# Fitting a minibinder around a tryptophan

A tryptophan on one of the target's helices marked this binding site, with a second tryptophan one turn away. The target was a response regulatory domain-containing protein from Actinomycetes, and the binder was a 79-residue minibinder.

Target sequence: MSEMTARILVFSADIDKRHAVVNGVGIRAAKDLPTIEWSEAATPFGTKELVENNDFDLLILDAETTKEGGMSVAQELKNTVEKVPPIIFLTARQQDSWLATWAGAAATISDPLDPIELQETVADLLRKARQ

Starting binder: MKEILKTLKAIFNTILGIQRDVFSMLMSVYNSEDGESPEGRAIIRILMSILDGLHPILQALLKEIKRLEREIKKEEEKQ

Predicted complex (target, then binder):
């Protein structure tokens, strides 16, 4: 089959947040884009293992500021993996976006998670990766 | 060649450990009550500068480690 799929990893310790992302974006971010093969990780270790052993097109990392989560993982991946896919950080507050940008964000989305914003952001980044 | 590889891996892991500690310190300051103060922001900038400086060092070590691993594998396949 010559059908292309987009492989996306979502990391958050919060299962409800992971499911909100997956359900909000769905199996296709836009009609002109491939279907999405979702992977989920609940821990920083699991996230790093998946990225090191798989070719993802996009990472969605929960960067909750009270935990050393998605931004710490991103920094480590930047130093241990030759090519890191674009990263969307999920931040608790909009003012966290400057830190997320320094940490390597291709985009940030703050709480509360808006499924339309999620879909549009994923679609935009997948289109850029295909260029 | 294997002894050099062992040394480079030890250096890499030590520096990676420092990176984790510095990032943890950065997040601690960022999340503290002083994280948005001029003093807290100055500390954060120093920690960011340290992390930015470690990145190319870790990348250079990783590149050489991967090169040596490939060379050792090639030599073992000749035997």
């Amino acid at each position: 089959m010559s059908e292309m799929t987009a492989r996306i990893l979502v990391f958050s310790a919060d299962i409800d947040k992971r499911h909100a992302v997956v359900n909000g974006v769905g199996i296709r971010a836009a009609k002109d884009l491939p279907t999405i093969e979702w992977s989920e990780a609940a821990t920083p270790f699991g996230t790093k293992e998946l990225v090191e052993n798989n070719d993802f097109d996009l990472l969605i990392l929960d960067a909750e500021t009270t935990k050393e989560g998605g931004m710490s993982v991103a920094q480590e991946l930047k130093n241990t993996v030759e090519k890191v896919p674009p990263i969307i950080f999920l931040t608790a507050r909009q003012q966290d976006s400057w830190l997320a940008t320094w940490a390597g964000a291709a985009a940030t989305i703050s709480d509360p998670l808006d499924p339309i914003e999620l879909q549009e952001t994923v679609a935009d980044l997948l289109r850029k990766a295909r260029q | 060649m294997k002894e050099i590889l062992k040394t480079l891996k030890a250096i890499f892991n030590t520096i990676l450990g420092i990176q984790r500690d510095v990032f943890s310190m950065l997040m601690s300051v960022y999340n503290s009550e002083d994280g948005e103060s001029p003093e807290g922001r100055a500390i954060i900038r120093i920690l960011m500068s340290i992390l930015d400086g470690l990145h190319p060092i870790l990348q250079a070590l990783l590149k050489e480690i991967k090169r040596l691993e490939r060379e050792i594998k090639k030599e073992e396949e000749k035997q």

Two binder helices lay across that tryptophan, Trp102, and its neighbour Trp98, reaching a second target helix bearing Glu76, Asn79 and Thr80. All structures and outcomes here were computed, with nothing measured at the bench. In each round, a script edited the best binder so far, the working design.

## Around the tryptophan helix

Round 1 tried Y30H. The binder's Tyr30 hydrogen-bonded to the target's Asp96 and rested against Trp98 and Leu99. Predicted affinity fell. Histidine kept the hydrogen bond and the Leu99 contact, but both it and binder Arg41 lost touch with Trp98, suggesting that the smaller ring covered too little.

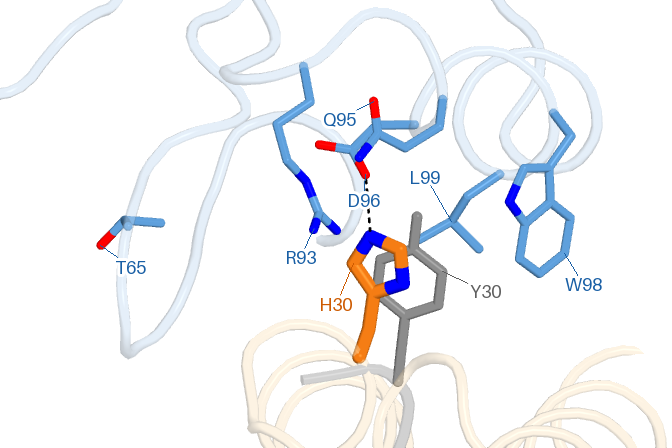
Y30H near target Asp96, Trp98 and Leu99, with the old side chain gray, the new one orange and target residues blue. Only one of the repeated predictions is pictured each time, with dashes for its possible hydrogen bonds; the discussion ignores those that don't recur across predictions.

Round 2 paired R20K with Y30F, replacing the same tyrosine and an arginine that formed a salt bridge with target Glu76. The pair was predicted to be damaging. Lysine lost the bridge while staying near the target's like-charged Lys48, and phenylalanine kept the packing without the Asp96 hydrogen bond. Either loss could have been responsible.

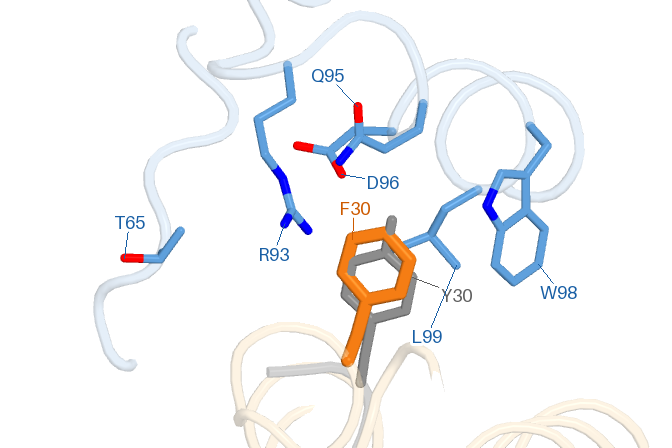
Y30F beside target Asp96, Trp98 and Leu99.

In round 3, M48K replaced a methionine lying against both target tryptophans. Predicted affinity fell sharply. Lysine touched only Trp102, and binder Arg41 again lost Trp98. A charged tip probably suited this aromatic patch much less than methionine's flexible, nonpolar chain.

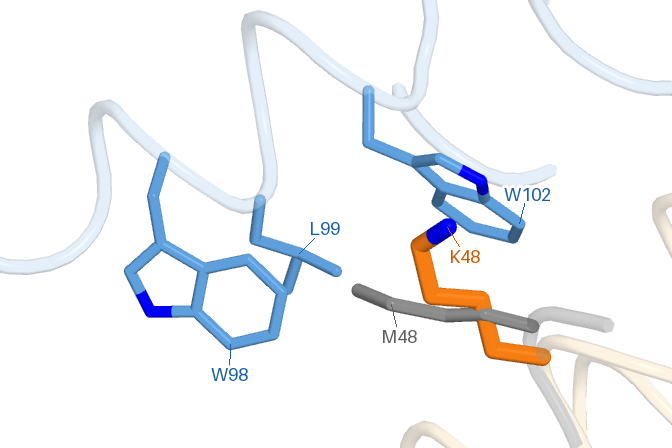
M48K with target Trp98, Leu99 and Trp102.

Round 4 made L51T, at a leucine touching target Trp102. The edit was predicted to be advantageous and entered the working design. Threonine still met Trp102, while binder Leu62 gained contact with target Val81. The smaller side chain may have let the helix settle more snugly.

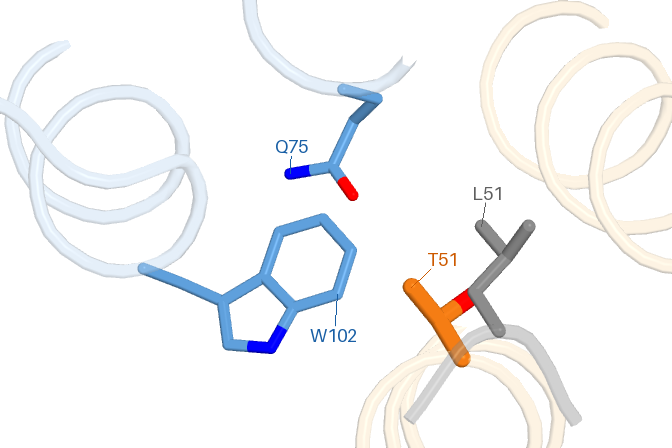
L51T beside target Gln75 and Trp102.

## The Glu82 loop and the Trp98 edge

Round 5 tested Q59R, where glutamine hydrogen-bonded to the backbone of target Lys78. Predicted affinity rose, and the edit was kept. Arginine bonded to the backbones of Lys78, Val81 and Glu82 and leaned on Glu82, its long reach and multiple donors apparently suiting the carbonyls at this helix end. Binder Arg70 also gained a salt bridge to Glu82, and binder Phe12 met target Thr80, although the bridge from binder Glu36 to target Arg93 disappeared.

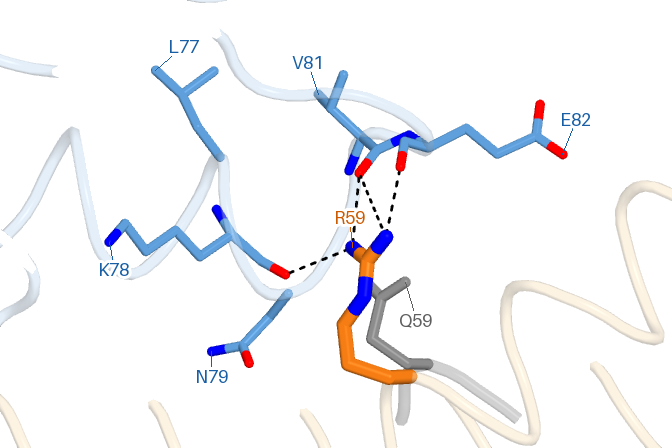
Q59R among target Lys78, Val81 and Glu82.

Round 6 brought R41K to an arginine resting on target Trp98. It was predicted to be tolerated but was not adopted. Lysine made no lasting target contact, so the arginine's contribution was probably small.

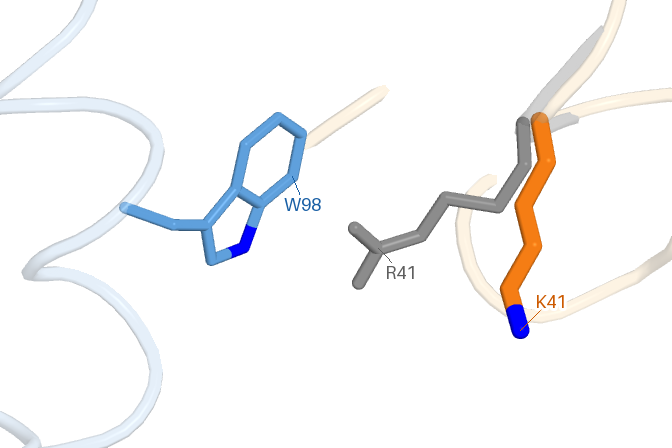
R41K next to target Trp98.

In round 7, R59H replaced the arginine bonded to the target backbone around the Glu82 loop. Predicted affinity dropped. Histidine held no steady contact, and binder Phe12, Leu62 and Lys66 lost packing too. It was likely too short to span the same carbonyls.

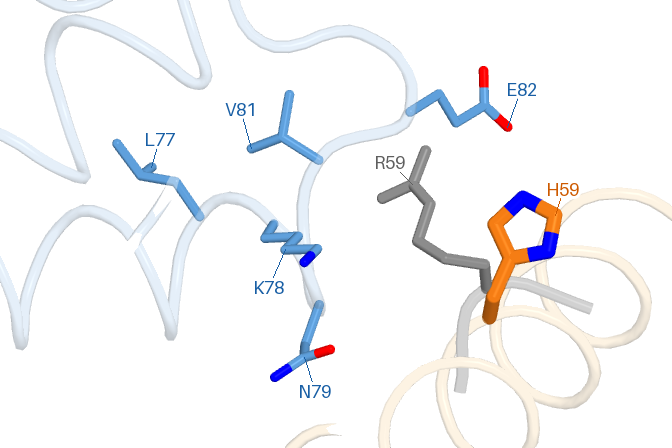
R59H with target Lys78, Val81 and Glu82.

Round 8 tried R45A, at an arginine with no stable partner on the target. Predicted affinity hardly moved, and the working design stood. Alanine had no partner either, as expected for a position outside the interface.

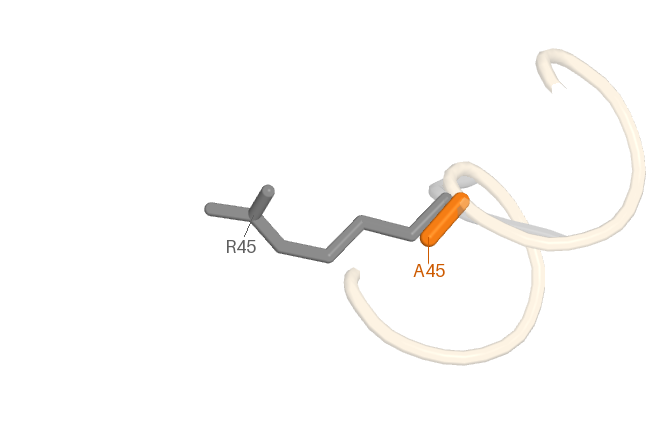
R45A, with no target residue near enough to draw.

## Along the first binder helix and position 44

Round 9 combined F12H and I44G. Binder Phe12 lay against target Thr80, while Ile44 only grazed target Trp98. Together the edits were predicted to be tolerated, and neither was carried forward. His12 hydrogen-bonded to the backbone of target Asn79, Gly44 made no contact, and binder Arg41 lost Trp98. A gain may have offset a loss, since glycine tends to loosen helices.

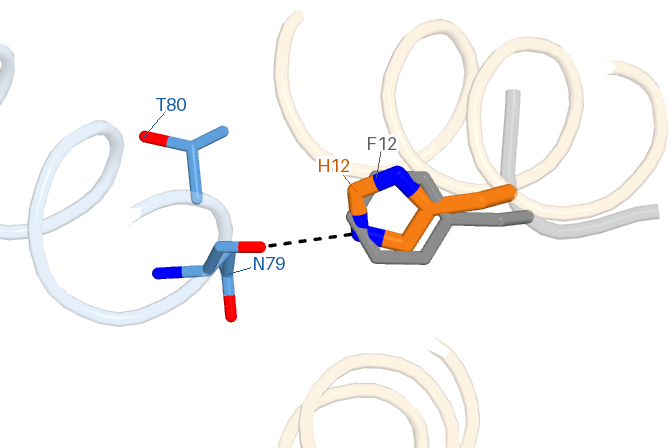
F12H near target Asn79 and Thr80.

Round 10 made I44E, at that same isoleucine on the fringe of target Trp98. This was predicted to be severely damaging. The binder could no longer be placed reliably, leaving no contacts to interpret. Because glycine had been accommodated, a negative charge near the hydrophobic patch was a likelier cause than the missing isoleucine.

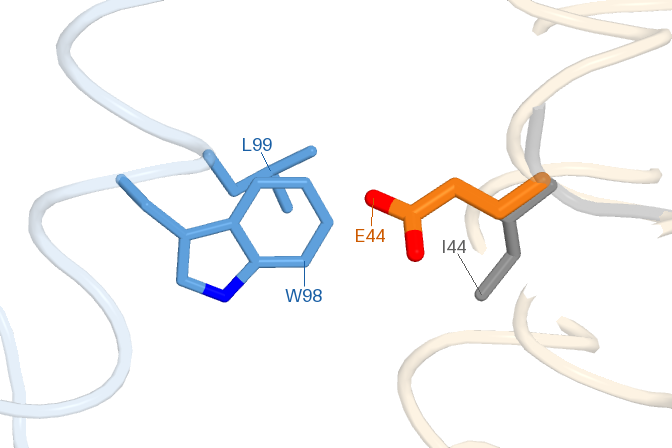
I44E laid onto the earlier design's pose, beside target Trp98 and Leu99.

In round 11, F23N changed a phenylalanine nestled among the target's Met71, Ser72, Gln75 and Trp102. Predicted affinity fell steeply, and the binder's position became uncertain. Small, polar asparagine presumably could not replace a ring that bridged both target helices.

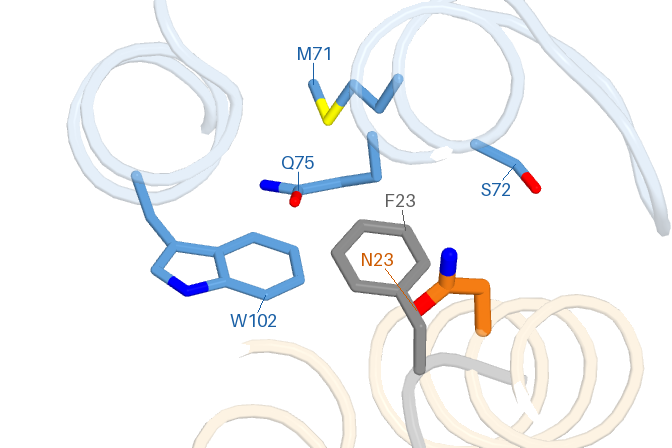
F23N among target Met71, Ser72, Gln75 and Trp102.

Round 12 tested F12A, at the ring touching target Thr80. The edit was predicted to be damaging. Alanine made no steady contact, binder Leu16 and Leu62 lost Thr80, and binder Arg59 lost its bond to the Glu82 backbone. New hydrogen bonds to target Gln75 and Asn79 apparently did not compensate. A larger residue here may have helped seat this end of the binder.

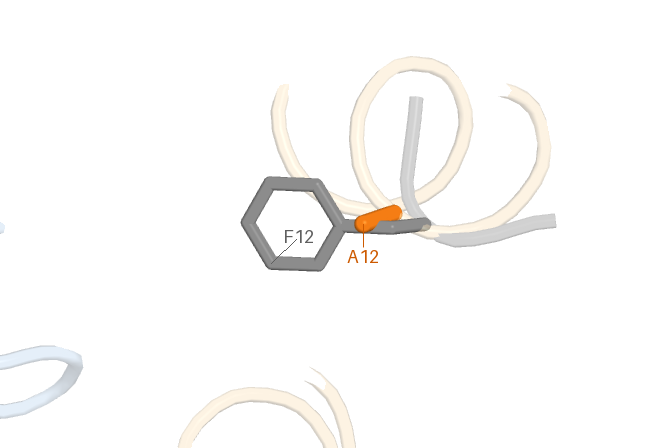
F12A with the old binder laid onto the new pose and no target residue near enough to draw.

Round 13 joined F12H to G53A, changing that same ring and a glycine without steady target contact. Predicted affinity rose, and both edits entered the working design. His12 again bonded to the backbone of target Asn79, while Ala53 stayed clear of the target. The hydrogen bond, alanine's preference for helices, or both could have helped, as neither edit was tested alone.

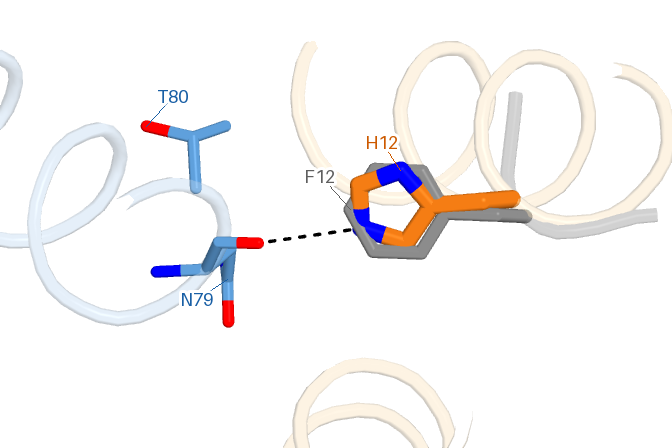
F12H beside target Asn79 and Thr80.

## The rim and the second binder helix

Round 14 paired N31D with I44M. Binder Asn31 just brushed target Thr66, and Ile44 by then had no lasting contact. Predicted affinity held level, so the pair was set aside. Asp31 remained marginal, while Met44 reached target Trp98. Added contact at the rim did not seem to guarantee a gain.

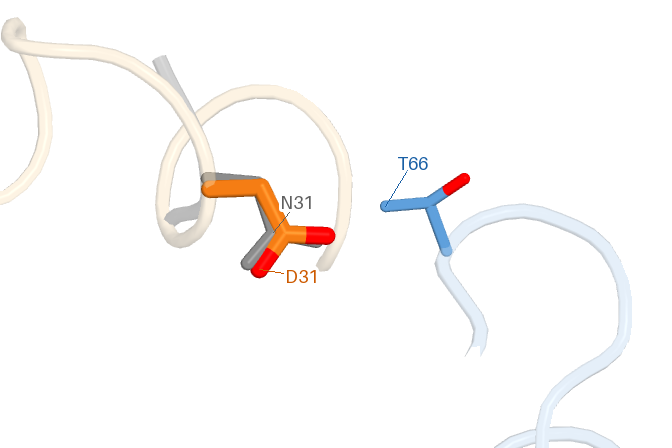
N31D next to target Thr66.

Round 15 combined L58N and K66L, whose original side chains rested on target Asn79 and Glu82, respectively. The combination was predicted to be damaging. Both contacts survived and Asn58 added a hydrogen bond to Asn79, but binder Arg59 stopped packing against Glu82. Losing leucine's nonpolar bulk, or a positive charge near that glutamate, may have outweighed the new bond.

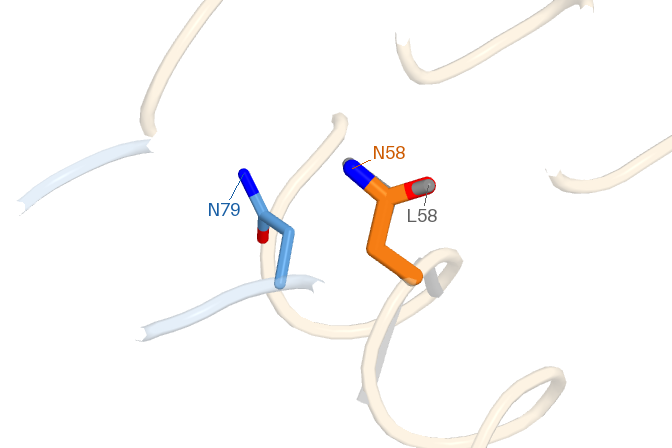
L58N beside target Asn79.

In round 16, T51K replaced the threonine against target Trp102. Predicted affinity fell a long way. Lysine kept that contact and both touched and hydrogen-bonded to target Gln75, so the contacts alone did not explain the result. Confining a long, charged side chain here may have been costly.

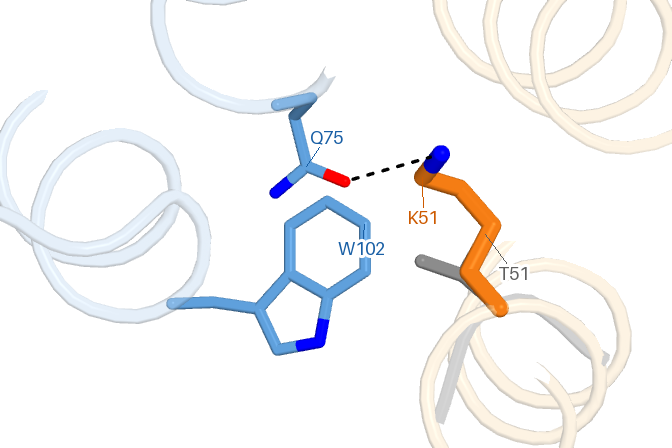
T51K with target Gln75 and Trp102.

## The whole interface

The best design came from round 13 and carried F12H, L51T, G53A and Q59R. It was predicted to bind far better than the starting binder, with a confidently modelled interface.

Final binder: MKEILKTLKAIHNTILGIQRDVFSMLMSVYNSEDGESPEGRAIIRILMSITDALHPILRALLKEIKRLEREIKKEEEKQ

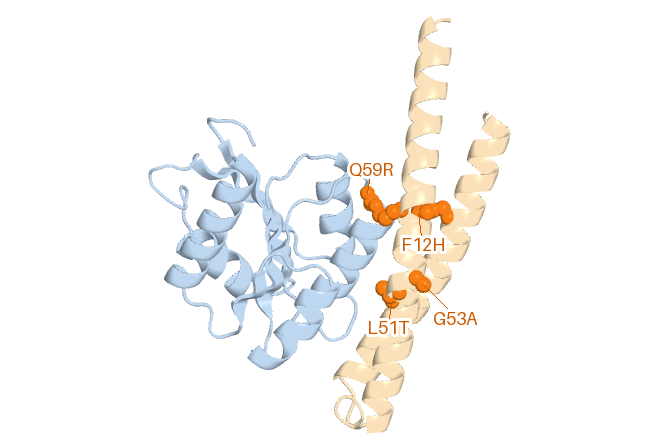
The final complex, with the target pale blue, the binder pale orange and side chains changed from the start as orange spheres.

The predictions favored a binder that covered the target's tryptophans with uncharged side chains: an aromatic ring at position 23, methionine at 48 and compact threonine at 51. Tyrosine suited position 30, where it reached both Trp98 and Asp96. Toward the target's Glu82 loop, they favored arginine at 59 for backbone hydrogen bonds and a ring at 12, with histidine doing best alongside alanine at 53. Paired edits gave more tentative support for keeping binder Arg20, Leu58 and Lys66, while positions 41 and 45 had room for change.

The changes to avoid, by these predictions, were shrinking the side chains at 12, 23, 30 or 59 and bringing charge to the tryptophan patch through lysine at 48 or 51 or glutamate at 44.